A methionine on a surface helix of the target, a phage lysozyme family protein, sat at the heart of the binding site, an oily side chain among acidic and basic neighbours. The starting design, a 68-residue minibinder, met it with both of its helices, while the long loop between them ran along a target strand and across the adjoining surface.

Target sequence: MTQIEKNREAFLTMIRVSEGTAATEGYRTLFGGELFSGFTDHPRRIVTRTMNGRSISSSAAGAYQFLKRTWDEIAMRLDLPDFSPKSQDAAALELIRAAGALGDVDAGQFALAVHKVRRIWASLPGAGYGQPEQNLEQLQAAYQAAGGVING

Starting binder sequence: MSLRKLRRRIRRPRNVLDSMDDGPDAVDENGEPTSEYAAYIPAPPPNDPALRRRVERELRRLLRELAR

Here is the predicted structure of the unmutated complex.
């Protein structure tokens, strides 16, 4: 693998760590933590959970917790054949690219890349959706442990 | 292109149009939209006519191809 490919894989791993979906089963995770089966398509299930005393309903699914409509738009744009781990990874990279951060990932500009994508995944530091955000140093450690390089 | 691949590709613009017409994918206990607990890029707003026209053109193109 090239270092660019290693940086991309490590950045995706960091996001999965941040989202709590880093285990292999993370690609089959519904909102709230239950698992779905099969990778033909996004599962399209609305799940309701009580979190911090509030009831939240969401269609989020997969390792990057794609909302149904977010997935549908990206899958159309990229002509993705299914909801497999490979397709989910490709869609997450497209979100990073669309936010203007993919070049920063490739160049090892980790903190800048996280900043640019911070509003995409609610668990990222600086996301600003309220609660709770992961610690940037912990995420940096996960990125480096996964083979990512930081330049500057 | 195989008929299986063509039918799969037709499903995508249909899904996008359905999602534009659906209600929010993430809501709080009052039914109000929220992104607090999910990965999110802004879904296209329900009233994005330019995106809807592009998706409808793509769907029409694929349906014509299926009919051949």
């Amino acid at each position: 693998m090239t270092q660019i490919e290693k940086n991309r894989e490590a950045f995706l791993t960091m996001i999965r760590v941040s989202e709590g979906t880093a285990a292999t089963e993370g690609y089959r995770t519904l909102f709230g933590g239950e698992l779905f089966s099969g990778f033909t398509d996004h599962p399209r299930r609305i799940v309701t959970r009580t979190m911090n005393g509030r009831s939240i309903s969401s269609s989020a699914a997969g390792a990057y917790q794609f909302l149904k409509r977010t997935w549908d738009e990206i899958a159309m744009r990229l002509d993705l054949p299914d909801f497999s781990p490979k397709s989910q990874d490709a869609a997450a990279l497209e979100l990073i690219r669309a936010a203007g951060a993919l070049g920063d990932v490739d160049a090892g500009q980790f903190a800048l890349a996280v900043h640019k994508v911070r509003r995409i995944w609610a668990s990222l530091p600086g996301a600003g959706y309220g609660q709770p955000e992961q610690n940037l140093e912990q995420l940096q450690a996960a990125y480096q442990a996964a083979g990512g390089v930081i330049n500057g | 292109m195989s008929l299986r691949k063509l039918r799969r590709r037709i499903r995508r613009p249909r899904n996008v149009l359905d999602s534009m017409d659906d209600g929010p994918d993430a809501v709080d206990e009052n039914g109000e939209p929220t992104s607090e607990y999910a990965a999110y890029i802004p879904a296209p707003p329900p009233n994005d006519p330019a995106l809807r026209r592009r998706v409808e053109r793509e769907l029409r193109r694929l349906l014509r191809e299926l009919a051949r």

All structures and binding changes described here came from a computed assessment of each variant's interface, and none was measured. Each variant was made from the best design up to that point, called the parent, and compared with it.

Asn15Tyr, in the binder's first helix, left predicted binding about the same. The asparagine had rested against the target's Arg44 and Asp72, whereas the larger tyrosine lay across Arg69, Asp72, Glu73 and Met76, and the binder shifted its position. Binder Arg7 and Arg11 gained contacts, but Arg9 lost its salt bridge to target Asp79, Arg12 its hydrogen bond to the backbone of target Leu80, and Pro13 its contact with target Met76. The gains and losses may have cancelled, and the parent stayed as it was.

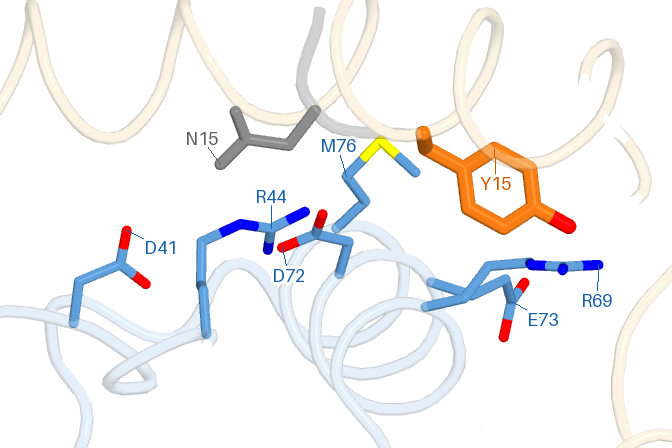
Asn15Tyr is shown near target Arg44, Arg69, Asp72, Glu73 and Met76, with the old side chain in gray, the new one in orange and the target's residues in blue. The close-ups each come from a single predicted structure, whose polar contacts are dashed; the text goes by what most predictions agree on, which may be fewer bonds.

Asp25Phe + Asp28Thr, both in the binder's loop, was predicted to weaken binding. Asp25 had formed a salt bridge with target Lys68 and hydrogen bonds with the backbone of Ser59 and Arg69, while Asp28 had only grazed target Ser55 and Ile56. The variant could not be placed reliably on the target, so its new contacts were unknown. Putting an aromatic ring in place of the well-connected Asp25 seemed the likelier cause, but neither replacement was tried alone. Both were dropped.

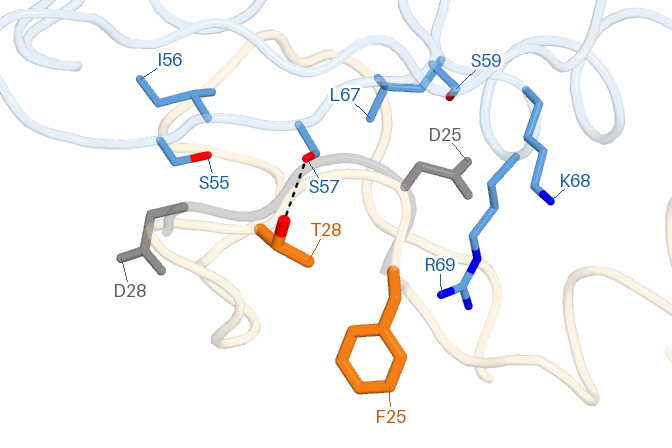
Asp25Phe + Asp28Thr is shown with target Ser55, Ile56, Ser57, Ser59, Leu67, Lys68 and Arg69.

With Asn15Gln, predicted binding was essentially unchanged. Glutamine carries the same amide as asparagine on a slightly longer arm, and it stayed against target Asp72 while exchanging the contact with Arg44 for a hydrogen bond to Asp41. This appeared to be an even trade, and the asparagine remained.

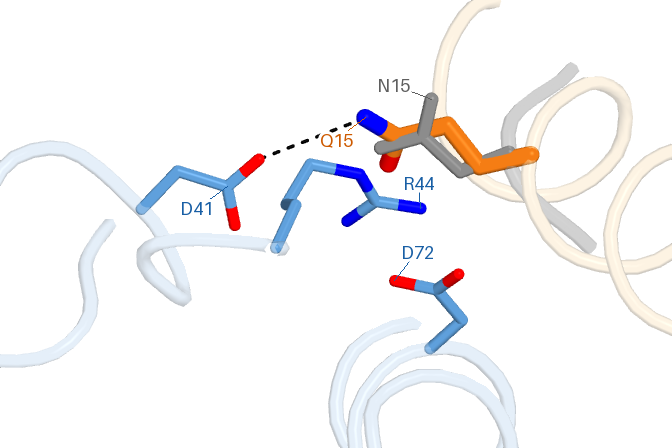
Asn15Gln is shown beside target Asp41, Arg44 and Asp72.

Leu51His, in the binder's second helix, was predicted to strengthen binding. The leucine had made no consistent contact with the target, but the histidine lay against target Glu73 and formed a hydrogen bond to it. An imidazole ring can donate a hydrogen bond to a carboxylate, which a leucine cannot, and this probably explained the gain. Binder Asn15 lost its contact with target Arg44 along the way. The variant became the parent.

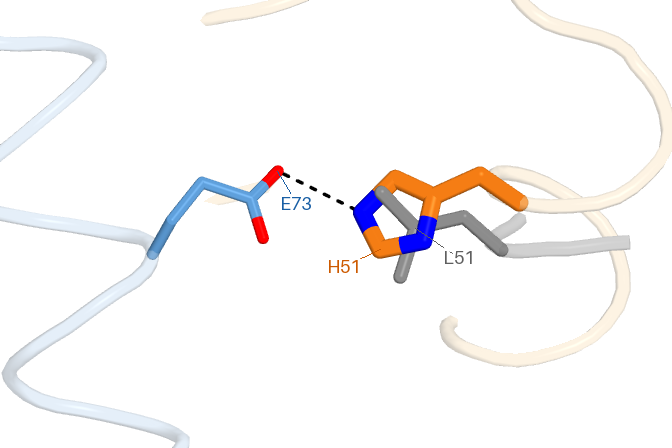
Leu51His is shown with target Glu73.

For Arg12Glu, in the first helix, the predicted effect was strongly negative. The arginine had stretched over target Ala75 and Met76 and made a hydrogen bond to the backbone of Leu80. With glutamate, no dependable arrangement of the complex emerged. A shorter, acidic side chain could not donate that bond, and it may also have been repelled by the aspartates in this part of the target. Arg12 was retained.

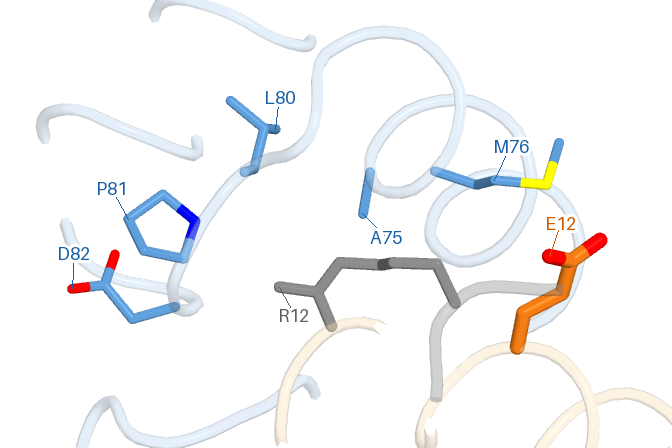
Arg12Glu is shown with target Ala75, Met76, Leu80, Pro81 and Asp82.

Asp18Arg, also in the first helix, gave stronger predicted binding. Neither the old nor the new side chain touched the target consistently, and the only new contact was a hydrogen bond from binder Asn15 to target Asp41. The contacts did not clearly explain the result, although a more positive helix may have suited the acidic surface it faced. Arg18 was carried forward alongside His51.

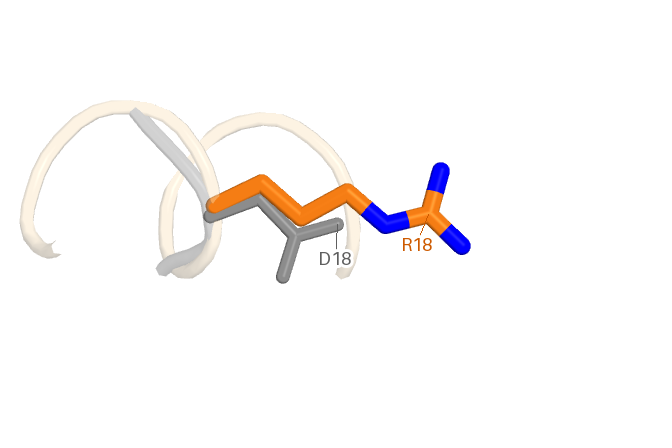
Asp18Arg is shown on the binder, with no target residue close enough to be drawn.

The loop replacement Val27Thr made no appreciable difference to predicted binding. Both residues formed the same backbone-to-backbone hydrogen bond with Ser57 in the target's strand, and such a bond would be expected to survive an exchange between side chains of similar branched shape. Binder Met20 picked up a contact with target Arg69, to no evident benefit, and the parent kept its valine.

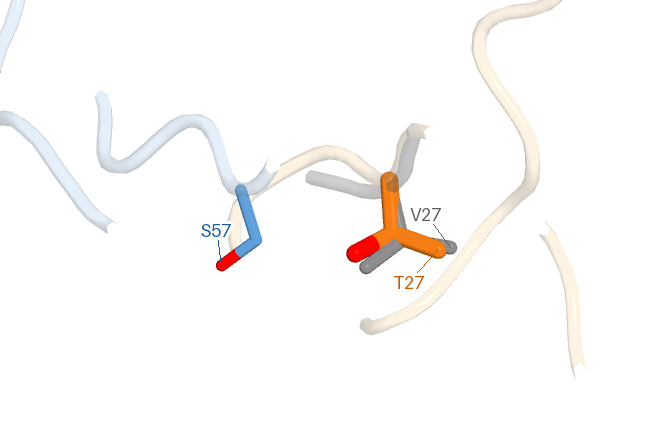
Val27Thr is shown next to target Ser57.

Asn15Tyr was then tried on the parent carrying His51 and Arg18, and predicted binding was much weaker. Here the asparagine had been hydrogen bonded to target Asp41 and in contact with Asp72, and the tyrosine variant had no trustworthy placement. The same replacement had been neutral in the starting design, where the binder shifted as it took in the ring. Perhaps that shift was no longer compatible with the rest of the binder, though the contacts could not establish this. Tolerance in one parent evidently did not carry over to another, and Asn15 stayed.

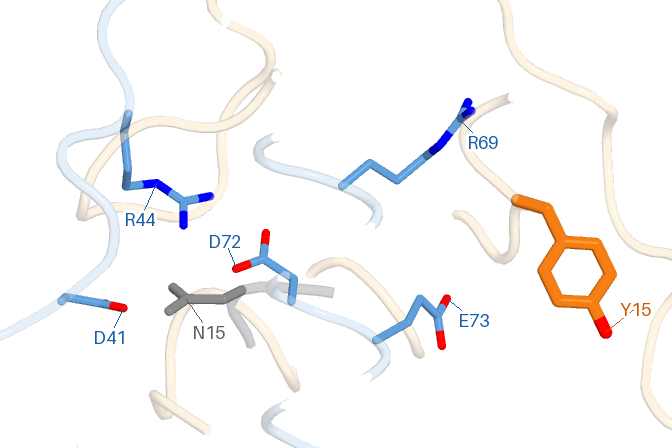
Asn15Tyr is shown with the variant laid onto the earlier design's pose, near target Asp41, Arg44, Arg69, Asp72 and Glu73.

Arg8Tyr + Ala26His, pairing a first-helix replacement with one in the loop, had a neutral predicted effect. Arg8 had leaned on target Pro81, which the tyrosine hardly reached. Ala26 had only brushed the target, whereas the histidine lay against Ser58 and Leu67 and made a hydrogen bond to Ser58. Binder Tyr37 gained hydrogen bonds to target Asn52 and the Gly130 backbone, but binder Asp25 lost its salt bridge to target Lys68. These changes may have offset one another, and neither replacement was kept.

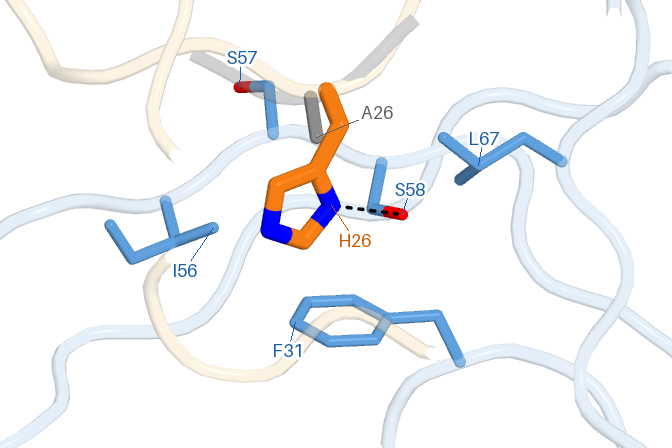
Ala26His is shown with target Phe31, Ile56, Ser57, Ser58 and Leu67.

Glu36Arg reversed a charge in the loop and left predicted binding about level. The glutamate had touched target Tyr129. The arginine instead lay against Ile56 and Gln131, with a hydrogen bond from its backbone to Gln131, and the backbone of binder Pro46 gained a bond to target Arg69. However, the new positive charge sat close to target Arg54, and that repulsion may have consumed any benefit. The parent was unchanged.

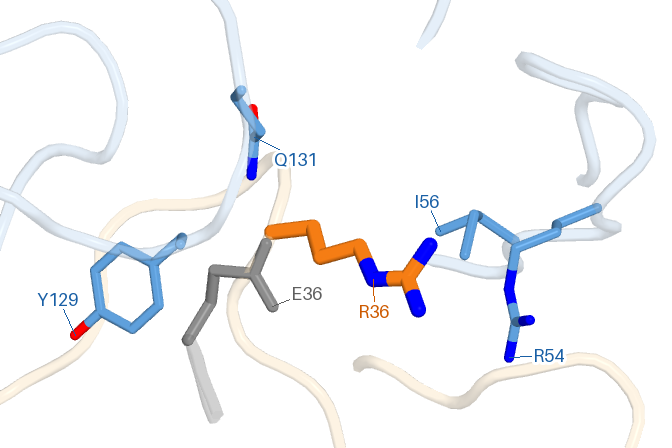
Glu36Arg is shown with the old binder laid onto the new pose, among target Arg54, Ile56, Tyr129 and Gln131.

Arg12Val was predicted to weaken binding greatly. Valine preserved the contacts with target Ala75 and Met76, but it lost both the hydrogen bond to the Leu80 backbone and the salt bridge that the arginine made with Asp41 in this parent. Taken with the glutamate result, this suggested that covering the methionine was not enough, and that the position depended on arginine's reach and its positively charged, hydrogen-bonding tip. The valine was discarded.

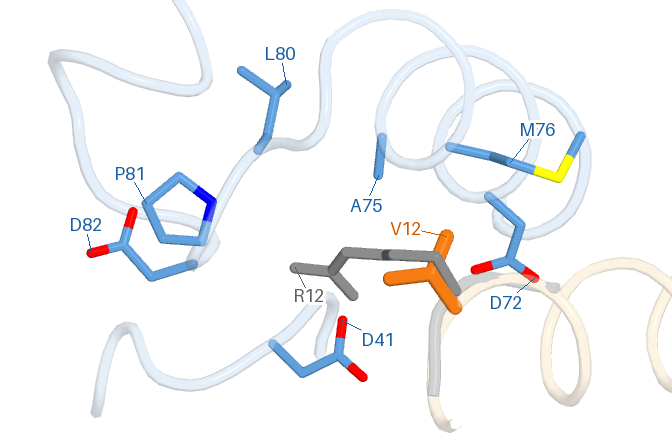
Arg12Val is shown with target Asp41, Asp72, Ala75, Met76, Leu80, Pro81 and Asp82.

Arg9Asn, about a turn earlier in the same helix, had a negative predicted effect. The arginine had lain along target Asp79 and formed a salt bridge with it, while the short, neutral asparagine scarcely reached that residue. A new contact between binder Ile41 and target Leu95 apparently did not make up for the missing charge pair, and Arg9 remained.

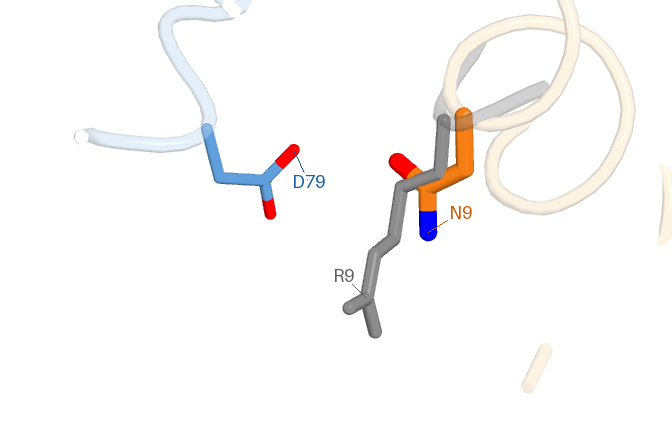
Arg9Asn is shown opposite target Asp79.

With Glu36Trp, predicted binding hardly moved. The tryptophan rested on target Tyr129, as the glutamate had, and its large ring found no additional partner. Since acidic, basic and aromatic residues all fared alike here, this loop position seemed to contribute little through its side chain. The glutamate was kept.

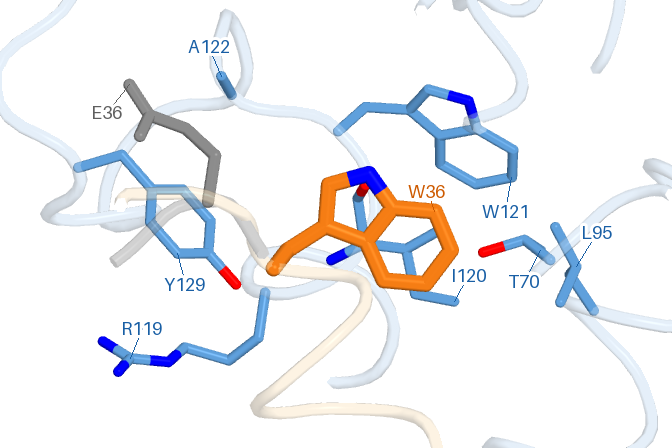
Glu36Trp is shown with target residues including Arg119, Ile120, Trp121, Ala122 and Tyr129.

Pro13Ala + Ala43Leu, in the first helix and the loop respectively, had a positive predicted effect. Ala43 had only skimmed target Arg77, whereas the leucine settled against Thr70 and Ile74, plausibly burying more nonpolar surface. Ala13 made less contact with target Met76 than the proline had, but alanine is generally far better suited to a helix. Binder Arg8 also gained a salt bridge with target Asp79, while binder Asn15 lost its bond to target Asp41. Either replacement or both could have been responsible, and they entered the parent together.

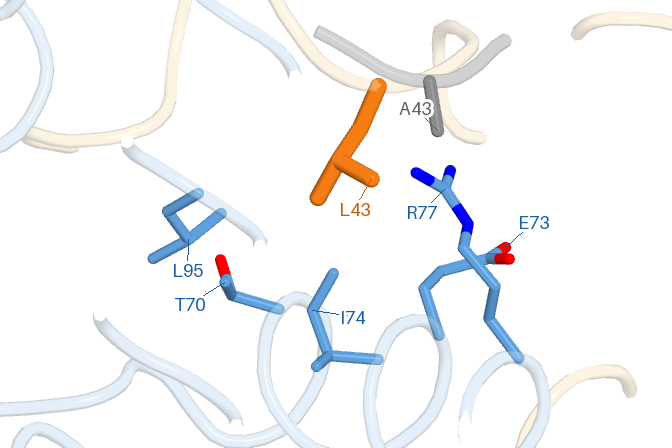
Ala43Leu is shown with target Thr70, Glu73, Ile74, Arg77 and Leu95.

The two loop replacements Ala26Ser + Pro46Ala left predicted binding much as it was. The serine kept the alanine's contact with target Ser58 and added one with Leu67, while Ala46 gave up most of the proline's contact with target Arg69. The changes may have balanced, or each may have mattered little. Neither was carried forward.

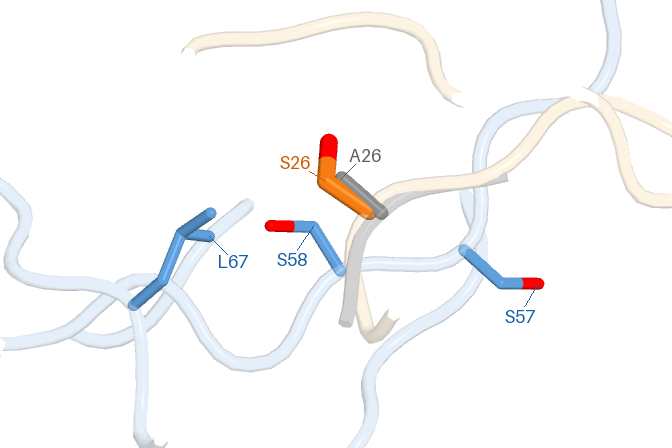
Ala26Ser is shown beside target Ser57, Ser58 and Leu67.

Glu58Arg, in the second helix, made predicted binding stronger. The glutamate had had no lasting contact with the target, but the arginine lay against Met76, and the backbone of binder Pro44 gained a hydrogen bond to target Arg69. Arginine's long side chain can cover a methionine, and the charge reversal may also have suited the acidic residues of that target helix, although Arg58 formed no salt bridge. This variant became the parent.

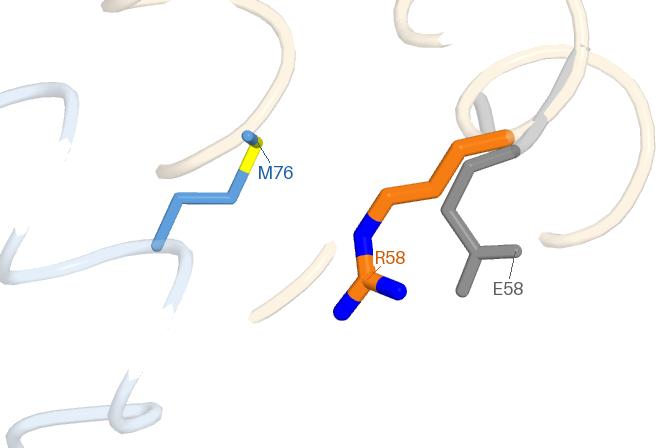
Glu58Arg is shown with target Met76.

Arg9Pro was predicted to weaken binding. Like asparagine before it, proline lost the salt bridge to target Asp79 and kept only a glancing contact there. Farther away, binder Pro42 and Leu43 lost their contacts with target Ile120 and Ile74, respectively. Proline may have disturbed the first helix, but the missing charge pair was the explanation that fitted both replacements at this position. The arginine was retained.

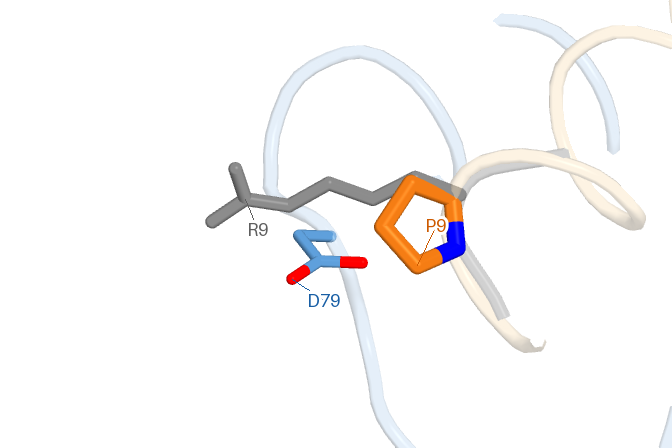
Arg9Pro is shown next to target Asp79.

The best design overall therefore carried Pro13Ala + Asp18Arg + Ala43Leu + Leu51His + Glu58Arg. Its predicted binding was much stronger than that of the starting design, and its interface was modelled with confidence.

Final binder sequence: MSLRKLRRRIRRARNVLRSMDDGPDAVDENGEPTSEYAAYIPLPPPNDPAHRRRVERRLRRLLRELAR

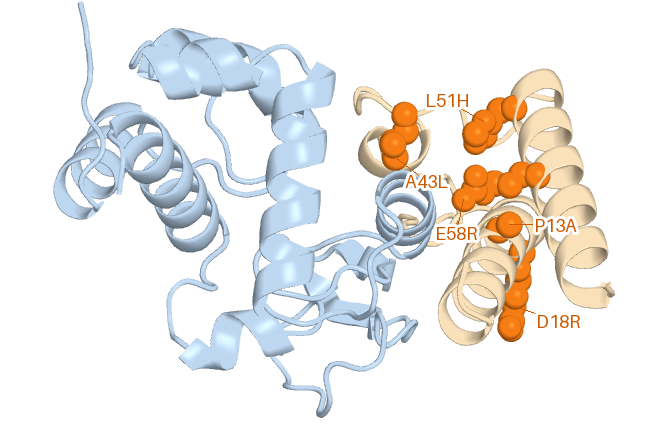
The whole final complex is shown with the target in pale blue, the binder in pale orange and the side chains that differ from the start as orange spheres.

Taken together, the predictions favored a binder that surrounded target Met76 and answered the nearby acidic residues with positive charges and hydrogen bond donors. The clearest need was for arginine at binder position 12, reaching target Asp41 and the Leu80 backbone, followed by arginine at position 9, paired with target Asp79. Binder Val16, Val55 and Arg58 also covered the methionine, and histidine at position 51 supplied a donor for target Glu73. Arginine was preferred to aspartate at position 18, even without a direct contact.

In the loop, the favored design kept aspartate at position 25 beside target Lys68, backbone pairing from positions 27 and 29 to the target's strand, and a nonpolar leucine at position 43 against target Thr70 and Ile74, which was tested only together with alanine at position 13. Positions 26, 27 and 36 tolerated the side chains tried but offered no predicted gain. The predictions argued against shorter, neutral or acidic residues in place of Arg12, against giving up the charge of Arg9, against replacing Asp25 and Asp28 together, and against a bulky tyrosine at position 15 once His51 and Arg18 were present.